# Side-chain requirements for a minibinder against a Cordycipitaceae cell wall galactomannoprotein

The site on this Cordycipitaceae cell wall galactomannoprotein poses a mixed chemical problem. Its helices expose aliphatic and aromatic side chains among serines, threonines and carboxylates, so a binder must cover nonpolar surface while leaving polar groups with a partner or access to water. Binding effects and structures alike are computational predictions, with no experimental measurement behind them.

Target sequence: MRIHTLIPLLVAPALGHLWQRDGGSIIDSISSISTELSAMSAALDKIQGPDDAQAAVDFQNQATQLQTDLQTVTDSVKNSAAFDDEQSSAVAYSVVGITDVTYAVLGKVAAKRDVFDKLGGSAITGLVHDELQGLQNSTMGFGAALTGKFVKTVQDVAPLLLSSLEFHFYETIQVYASS

Starting minibinder of 74 residues: MKYSDEQKEKLRERLSKEIKTALKVILGVIEKFLEKKKNNDDDDDDEEEKLLKFIMEFAEKMMKEYLEKFKKLQ

Predicted complex (target, then binder):
Amino acid sequence: MRIHTLIPLLVAPALGHLWQRDGGSIIDSISSISTELSAMSAALDKIQGPDDAQAAVDFQNQATQLQTDLQTVTDSVKNSAAFDDEQSSAVAYSVVGITDVTYAVLGKVAAKRDVFDKLGGSAITGLVHDELQGLQNSTMGFGAALTGKFVKTVQDVAPLLLSSLEFHFYETIQVYASS
Amino acid sequence: MKYSDEQKEKLRERLSKEIKTALKVILGVIEKFLEKKKNNDDDDDDEEEKLLKFIMEFAEKMMKEYLEKFKKLQ
């Protein structure tokens, strides 16, 4: 039995989840982001008409929280040591693994444009537009920070994922662009 | 929702840029596979090869999506 195992047993039962969440795996943070995106997807389904103001508020709070969490994990990445081969591979698999739920959320936000307009007109669609821009900036900042830490093999392919994310955000934001 | 002519032009221009980026990455991966085959087929980079194949599957899905969107923006 290693000394590191004993140390977590003496301290970790009370504090383990906090320490892992604060300085823990970037993969754990990506998993939490996936859970947040799934919750946003469910919240968007509840926004069906002008009587669903609370669901719209819940969605907006979730979008703000996601932006904050993306900024937090980005700071963690920037403060991390460069990723070795195994870390680069594992993080790359995790990021590609959440693209489906990310694009589903963006697609739902795009589909709900007219519902948001009926909820509160340009005041609401403007807020959604601003949230989308903030999320785009935070997501692309996260992708850029990861790219800076990857080994060259993964770093060379990172522009593929960044391109995919950039376009999906751009397309959704165009739905909310004023004419 | 249908796009205006101005929105279509902006989307076409952006999509063309992103297709170009994707093709550059795809060609780089293909070159890496060809270089590996020339030097040594049986070597110990199986995990890197698995990752690059996984990325190529993502690239194929993305390119199919981009080409379909490009067709709709005509």

The binder meets the site with two helices. Each design below is made from the template, meaning the best design so far, and is compared with it. Target residues are always labeled as such, and all others belong to the binder.

## 1. A59L

A59, in helix 2, rests against target L160. Enlarging it to leucine is computed to be unfavorable, and the template is kept. L59 reaches no new partner, and although A22 now meets target L160, Y3, E18 and E48 each lose a contact. The added bulk probably shifts how the helices sit.

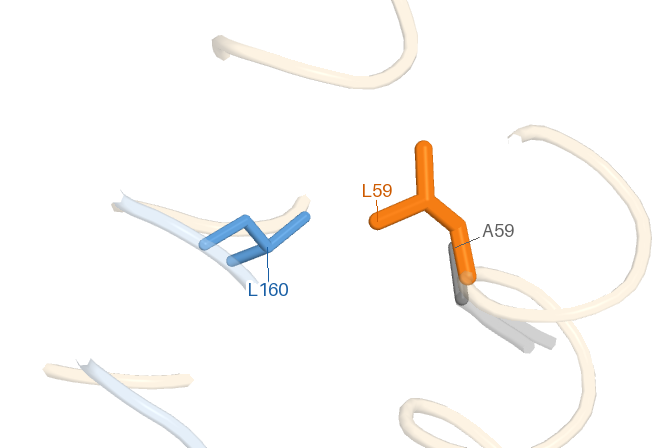
A59L beside target L160, with the old side chain in gray, the new one in orange and the target in blue. Only one of the repeated predictions is pictured each time, with dashes for its possible hydrogen bonds; a bond that most other predictions lack is treated as absent in the text.

## 2. K10Y+E65H

K10 in helix 1 only grazes target Y170 and Q174, while E65 in helix 2 hydrogen-bonds to target H168. The double mutant is predicted to bind much worse and is set aside. Y10 lies against target Y170 and H65 keeps the bond to target H168, but Y3 and Q7 lose their hydrogen bonds. The binder's N-terminal end may be displaced, though neither mutation can be blamed alone.

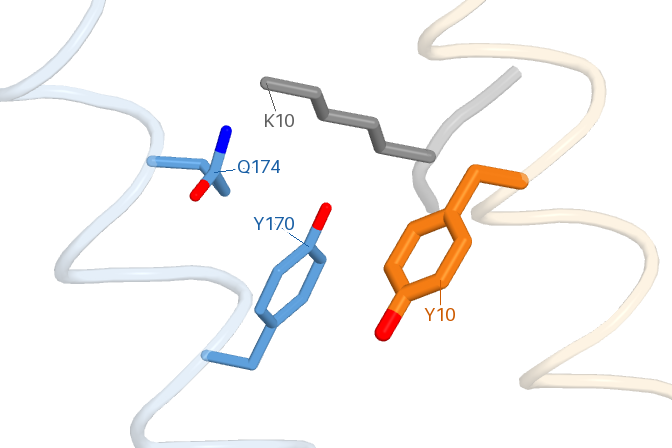
K10Y with target Y170 and Q174.

## 3. Y66E

Y66 in helix 2 contacts target F167 and hydrogen-bonds to the target's S163 side chain and S163 and S164 backbone. With glutamate here, predicted affinity is far lower, so tyrosine stays. No reliable binding geometry emerges. A shorter, charged side chain plausibly cannot both cover the target's ring and reach those polar groups.

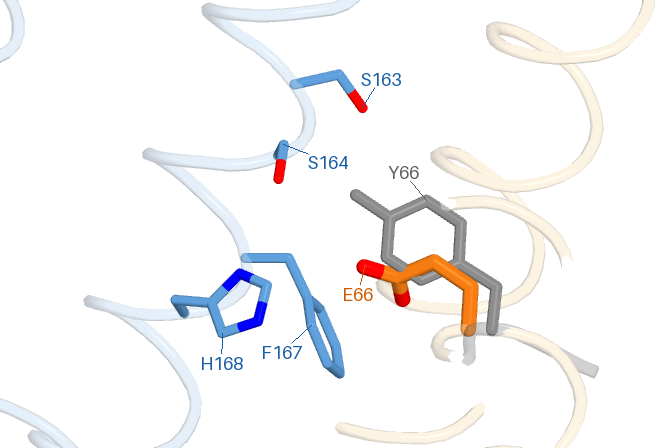
Y66E laid onto the template's pose, with target S163, S164, F167 and H168.

## 4. F54I

The ring of F54, in helix 2, lies against target Y93 and V96. Isoleucine is expected to reduce affinity sharply and is not adopted. The variant cannot be placed on the target with confidence. Since isoleucine is also hydrophobic, the loss suggests that the ring's shape or reach matters.

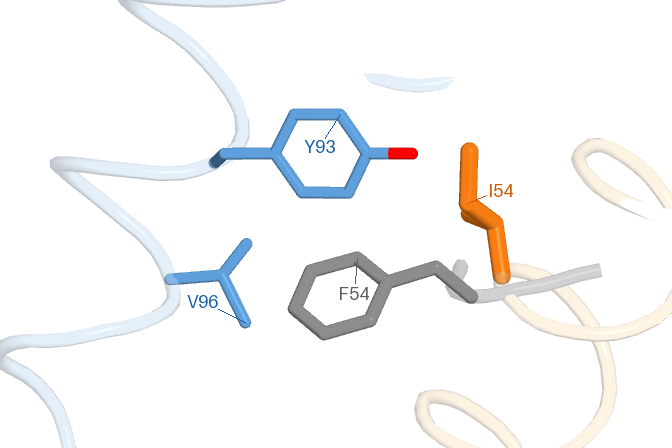
F54I superimposed on the template's pose, next to target Y93 and V96.

## 5. A59K

Lysine replaces the small A59, which touches target L160. The mutation is predicted to be very harmful, and alanine remains. The modelled complex is too uncertain to assign contacts. As with leucine, crowding is a likely cause, here compounded by a charge next to a nonpolar side chain.

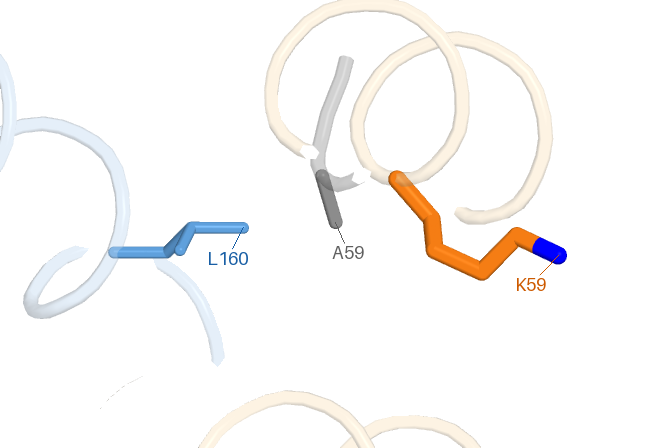
A59K with target L160.

## 6. F54L

Leucine takes the place of F54 against target Y93 and V96. This design is predicted to bind worse, leaving the template unchanged. L54 retains both partners, but L51 parts from target S89, and Y3 and Y66 each lose a hydrogen bond. Leucine may suit the helix better than β-branched isoleucine while still lacking the broad face of phenylalanine.

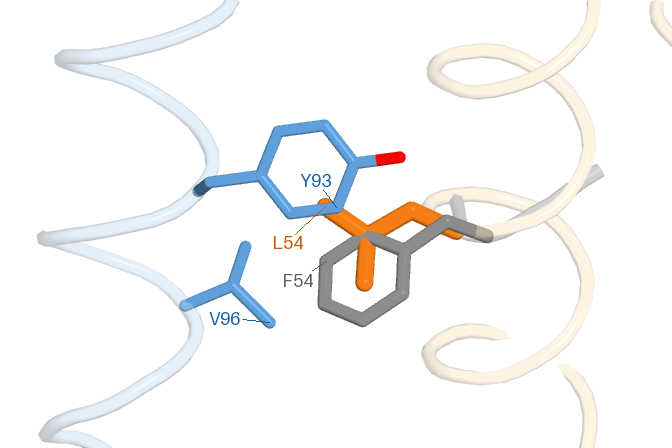
F54L with target Y93 and V96.

## 7. K10N

K10 sits at the margin of the interface, scarcely reaching target Y170 and Q174. Asparagine is computed to be strongly unfavorable on this template and is not retained. No dependable pose is obtained, and the slight contacts of K10 do not explain so large an effect.

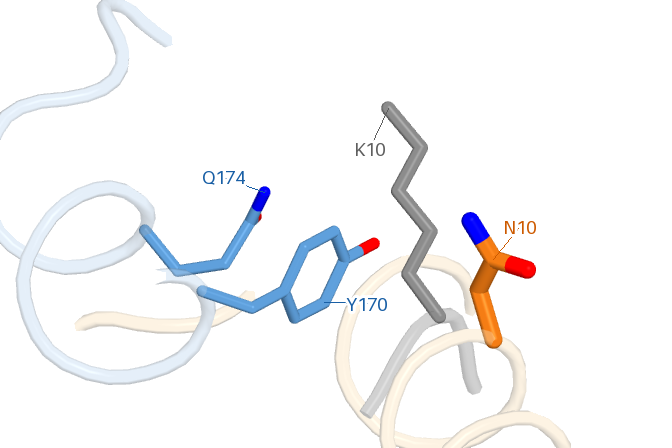
K10N laid onto the template's pose, near target Y170 and Q174.

## 8. R14Y

R14 in helix 1 forms a salt bridge with target E166 and leans on target Y170. Predicted affinity is about the same with tyrosine, and the template stands. Y14 hydrogen-bonds to target E166 and contacts target F167 and Y170, while L11 loses target F167 and E171. The gains and losses appear to cancel.

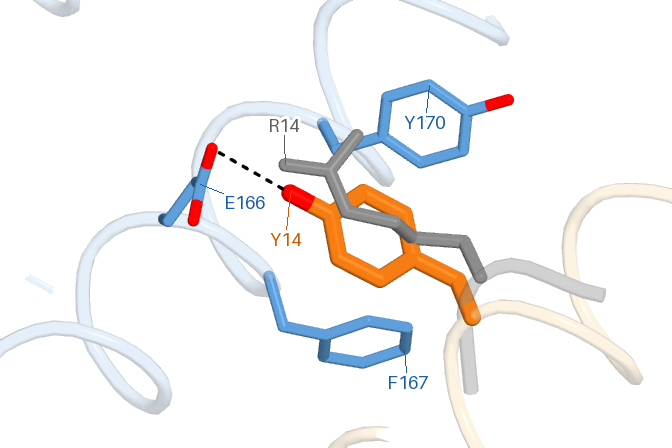
R14Y with target E166, F167 and Y170.

## 9. L51F

L51, in helix 2, touches target S89 and Y93. Phenylalanine is expected to enhance affinity greatly, and this design becomes the template. F51 keeps both partners and extends to target A92, V154 and V157, and its backbone hydrogen-bonds to target Y93. The larger ring probably fills a mostly nonpolar recess between two target helices that leucine only partly occupies. Elsewhere, M62 trades target L160 for target Y103, and Y3 and Y66 each give up a hydrogen bond.

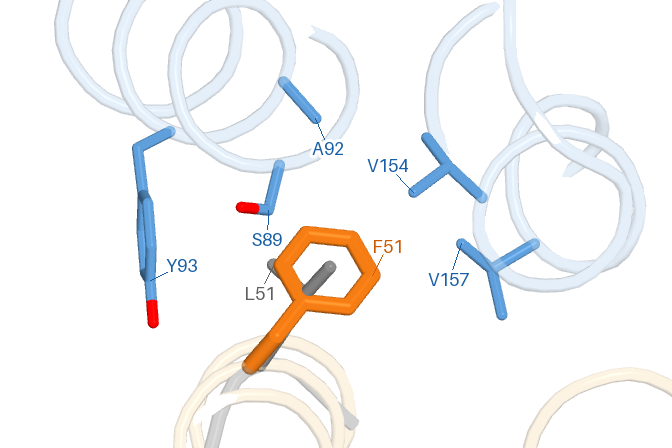
L51F with target S89, A92, Y93, V154 and V157.

## 10. I55Y

I55, one helical turn from F51, contacts target V157. The tyrosine variant is predicted to bind far worse, so the L51F template is kept. Its position on the target is unresolved. A long ring with a polar tip may not fit the space that isoleucine occupies.

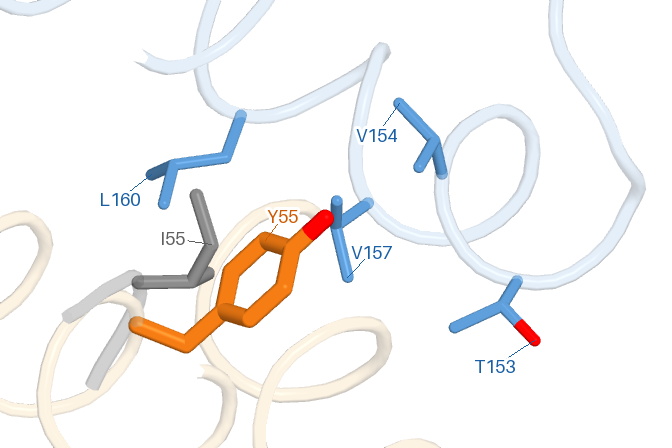
I55Y overlaid on the template's pose, with target T153, V154, V157 and L160.

## 11. I55V+A59V

I55 and A59 lie on successive turns of helix 2, against target V157 and L160 respectively. Making both valine is computed to be highly unfavorable, and neither mutation is carried forward. V55 now meets target T153 and V59 meets target V157, while F51 loses its backbone hydrogen bond and F58 loses target T99. The change of partners suggests that the helix slips along the target, though the two effects cannot be separated.

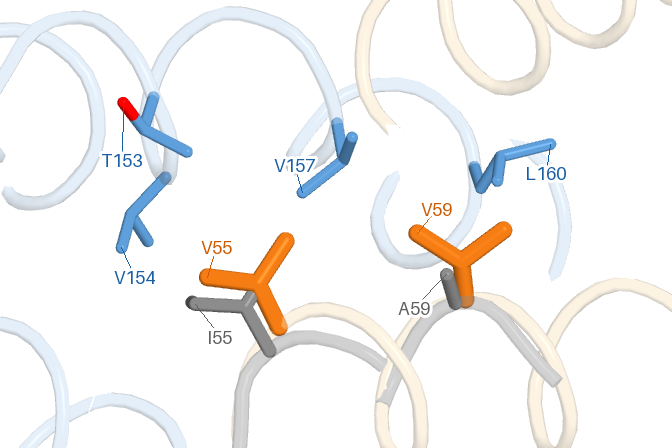
I55V+A59V with target T153, V154, V157 and L160, the old binder laid onto the new pose.

## 12. L11K+F54T

In the template, L11 of helix 1 touches target Y170, and F54 covers target Y93 and V96. Predicted affinity is much lower for the pair, which is discarded. K11 forms a salt bridge with target E171, but T54 reaches only target Y93, and E65 comes close to the like charge of target E171. Lost nonpolar packing probably outweighs the new ion pair. This agrees with the other F54 replacements, although L11K may also contribute.

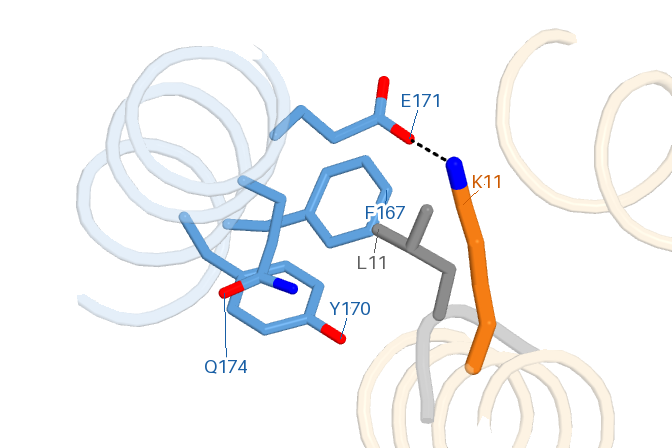
L11K with target F167, Y170, E171 and Q174.

## 13. F58L+E65D

F58 in helix 2 spans target V96, T99, L160, L161 and S164, and E65 hydrogen-bonds to target H168. Shortening both is predicted to be very harmful, and the template is unchanged. L58 retains only target V96, and D65 hardly reaches target H168. Both side chains seem too short for their former partners, but their shares of the loss are unknown.

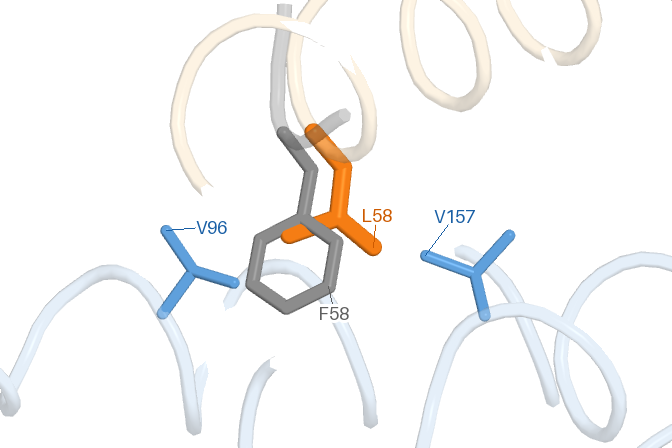
F58L with target V96 and V157, the old binder laid onto the new pose.

## 14. K69Q

K69, late in helix 2, lies along target F167 and forms a salt bridge with target E171. Glutamine is expected to reduce affinity severely, so lysine stays. The variant yields no trustworthy pose. Removing a positive charge beside the target's carboxylate is a plausible cause.

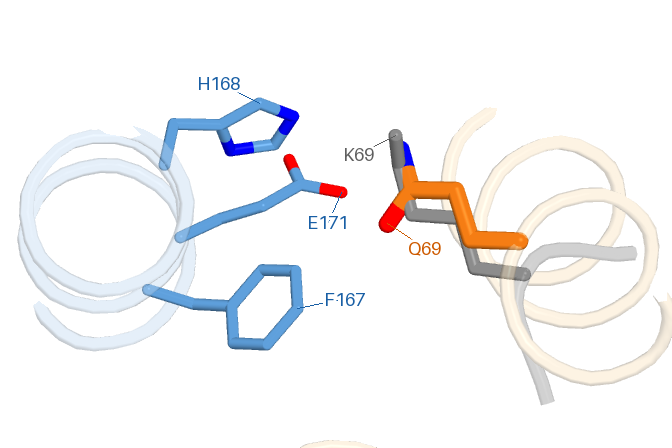
K69Q placed on the template's pose, with target F167, H168 and E171.

## 15. Y3F

Y3, in the N-terminal loop, rests on target Q174 and V175 in the template. Removing its hydroxyl is predicted to be harmless but brings no clear gain, and the template is kept. F3 touches the same residues, which suggests that the ring supplies the contact.

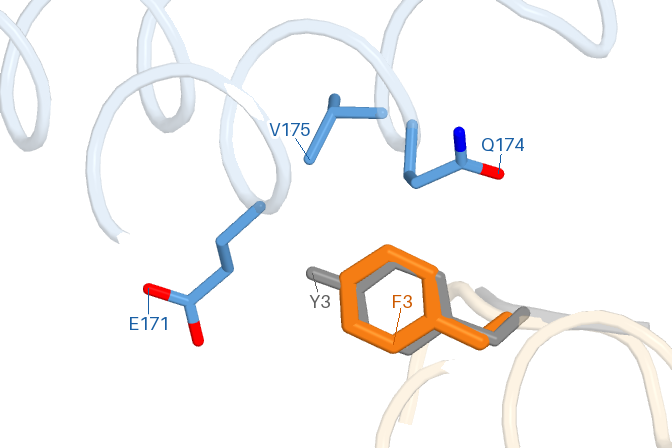
Y3F with target E171, Q174 and V175.

## 16. Y3W+E18K

Y3 contacts target Q174 and V175, while E18 in helix 1 hydrogen-bonds to target S163 and touches target F167. The combination is predicted to bind better and becomes the template, with F51 retained. W3 adds target E171 to the tyrosine's partners. K18 loses the hydrogen bond but stays against target S163 and F167 and forms a salt bridge with target E166. Elsewhere, F58 loses target S164 and Y66 loses target F167. A broader ring and a complementary charge could each help, but neither is tested alone.

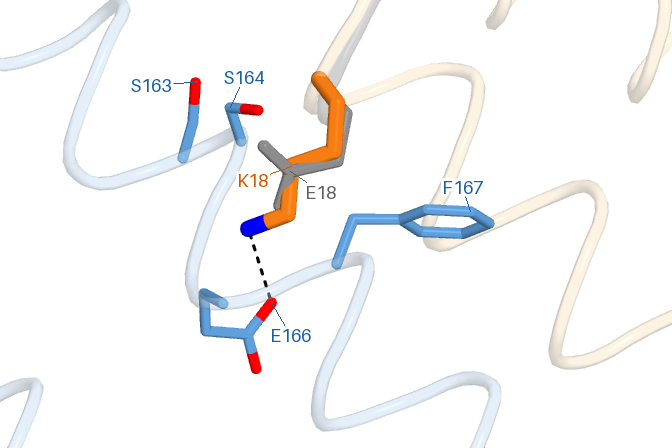
E18K with target S163, S164, E166 and F167.

## 17. K10N+T21I

In helix 1, K10 just brushes target Y170, and T21 sits against target P159 and S163. The pair is computed to be roughly neutral and is not adopted. N10 and I21 keep the same partners as the residues they replace. K10N alone is strongly unfavorable in design 7, so either the newer template tolerates it or T21I offsets it, or the earlier prediction overstates its cost. The contacts do not settle the question.

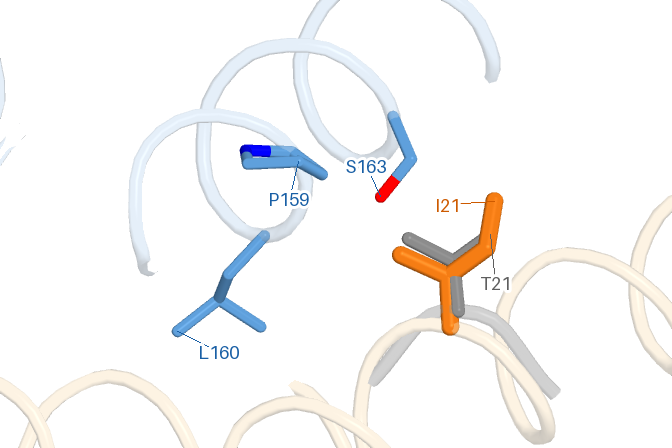
T21I with target P159, L160 and S163.

## The final design and what the target favors

The best design overall is design 16, which carries Y3W+E18K+L51F. Its predicted affinity is much higher than that of the starting binder, and its interface is modelled with confidence.

Final sequence: MKWSDEQKEKLRERLSKKIKTALKVILGVIEKFLEKKKNNDDDDDDEEEKFLKFIMEFAEKMMKEYLEKFKKLQ

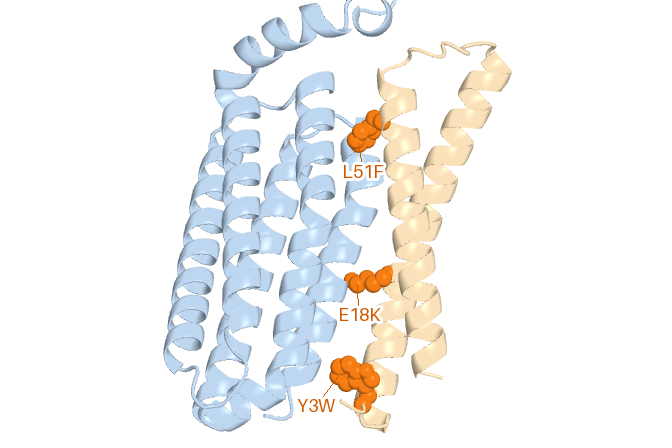
The whole final complex, with the target in pale blue, the binder in pale orange and the side chains that differ from the start as orange spheres.

The predictions favor an aromatic core on helix 2. Phenylalanine at position 51, reaching from target Y93 to target V154 and V157, gives the only gain traceable to a single mutation. F54 is preferred over leucine and isoleucine against target Y93 and V96. F58 bridges target V96 and L161, although its replacement is tested only in a pair. Beside these rings, the predictions favor isoleucine at 55 and a small alanine at 59, facing target V157 and L160.

Around this core, the predictions favor positive charge opposite the target's acids: K69 near target E171 and, with less certainty, K18 near target E166, whose gain comes together with W3. Position 3 accepts each aromatic residue tried, and position 14 accepts arginine or tyrosine.

The changes to avoid are smaller side chains in place of the core rings, tyrosine at 55, bulk or charge at 59, and loss of the charge at 69. Glutamate at 66 is also disfavored, at least on the starting binder, and position 10 warrants caution despite its marginal contacts.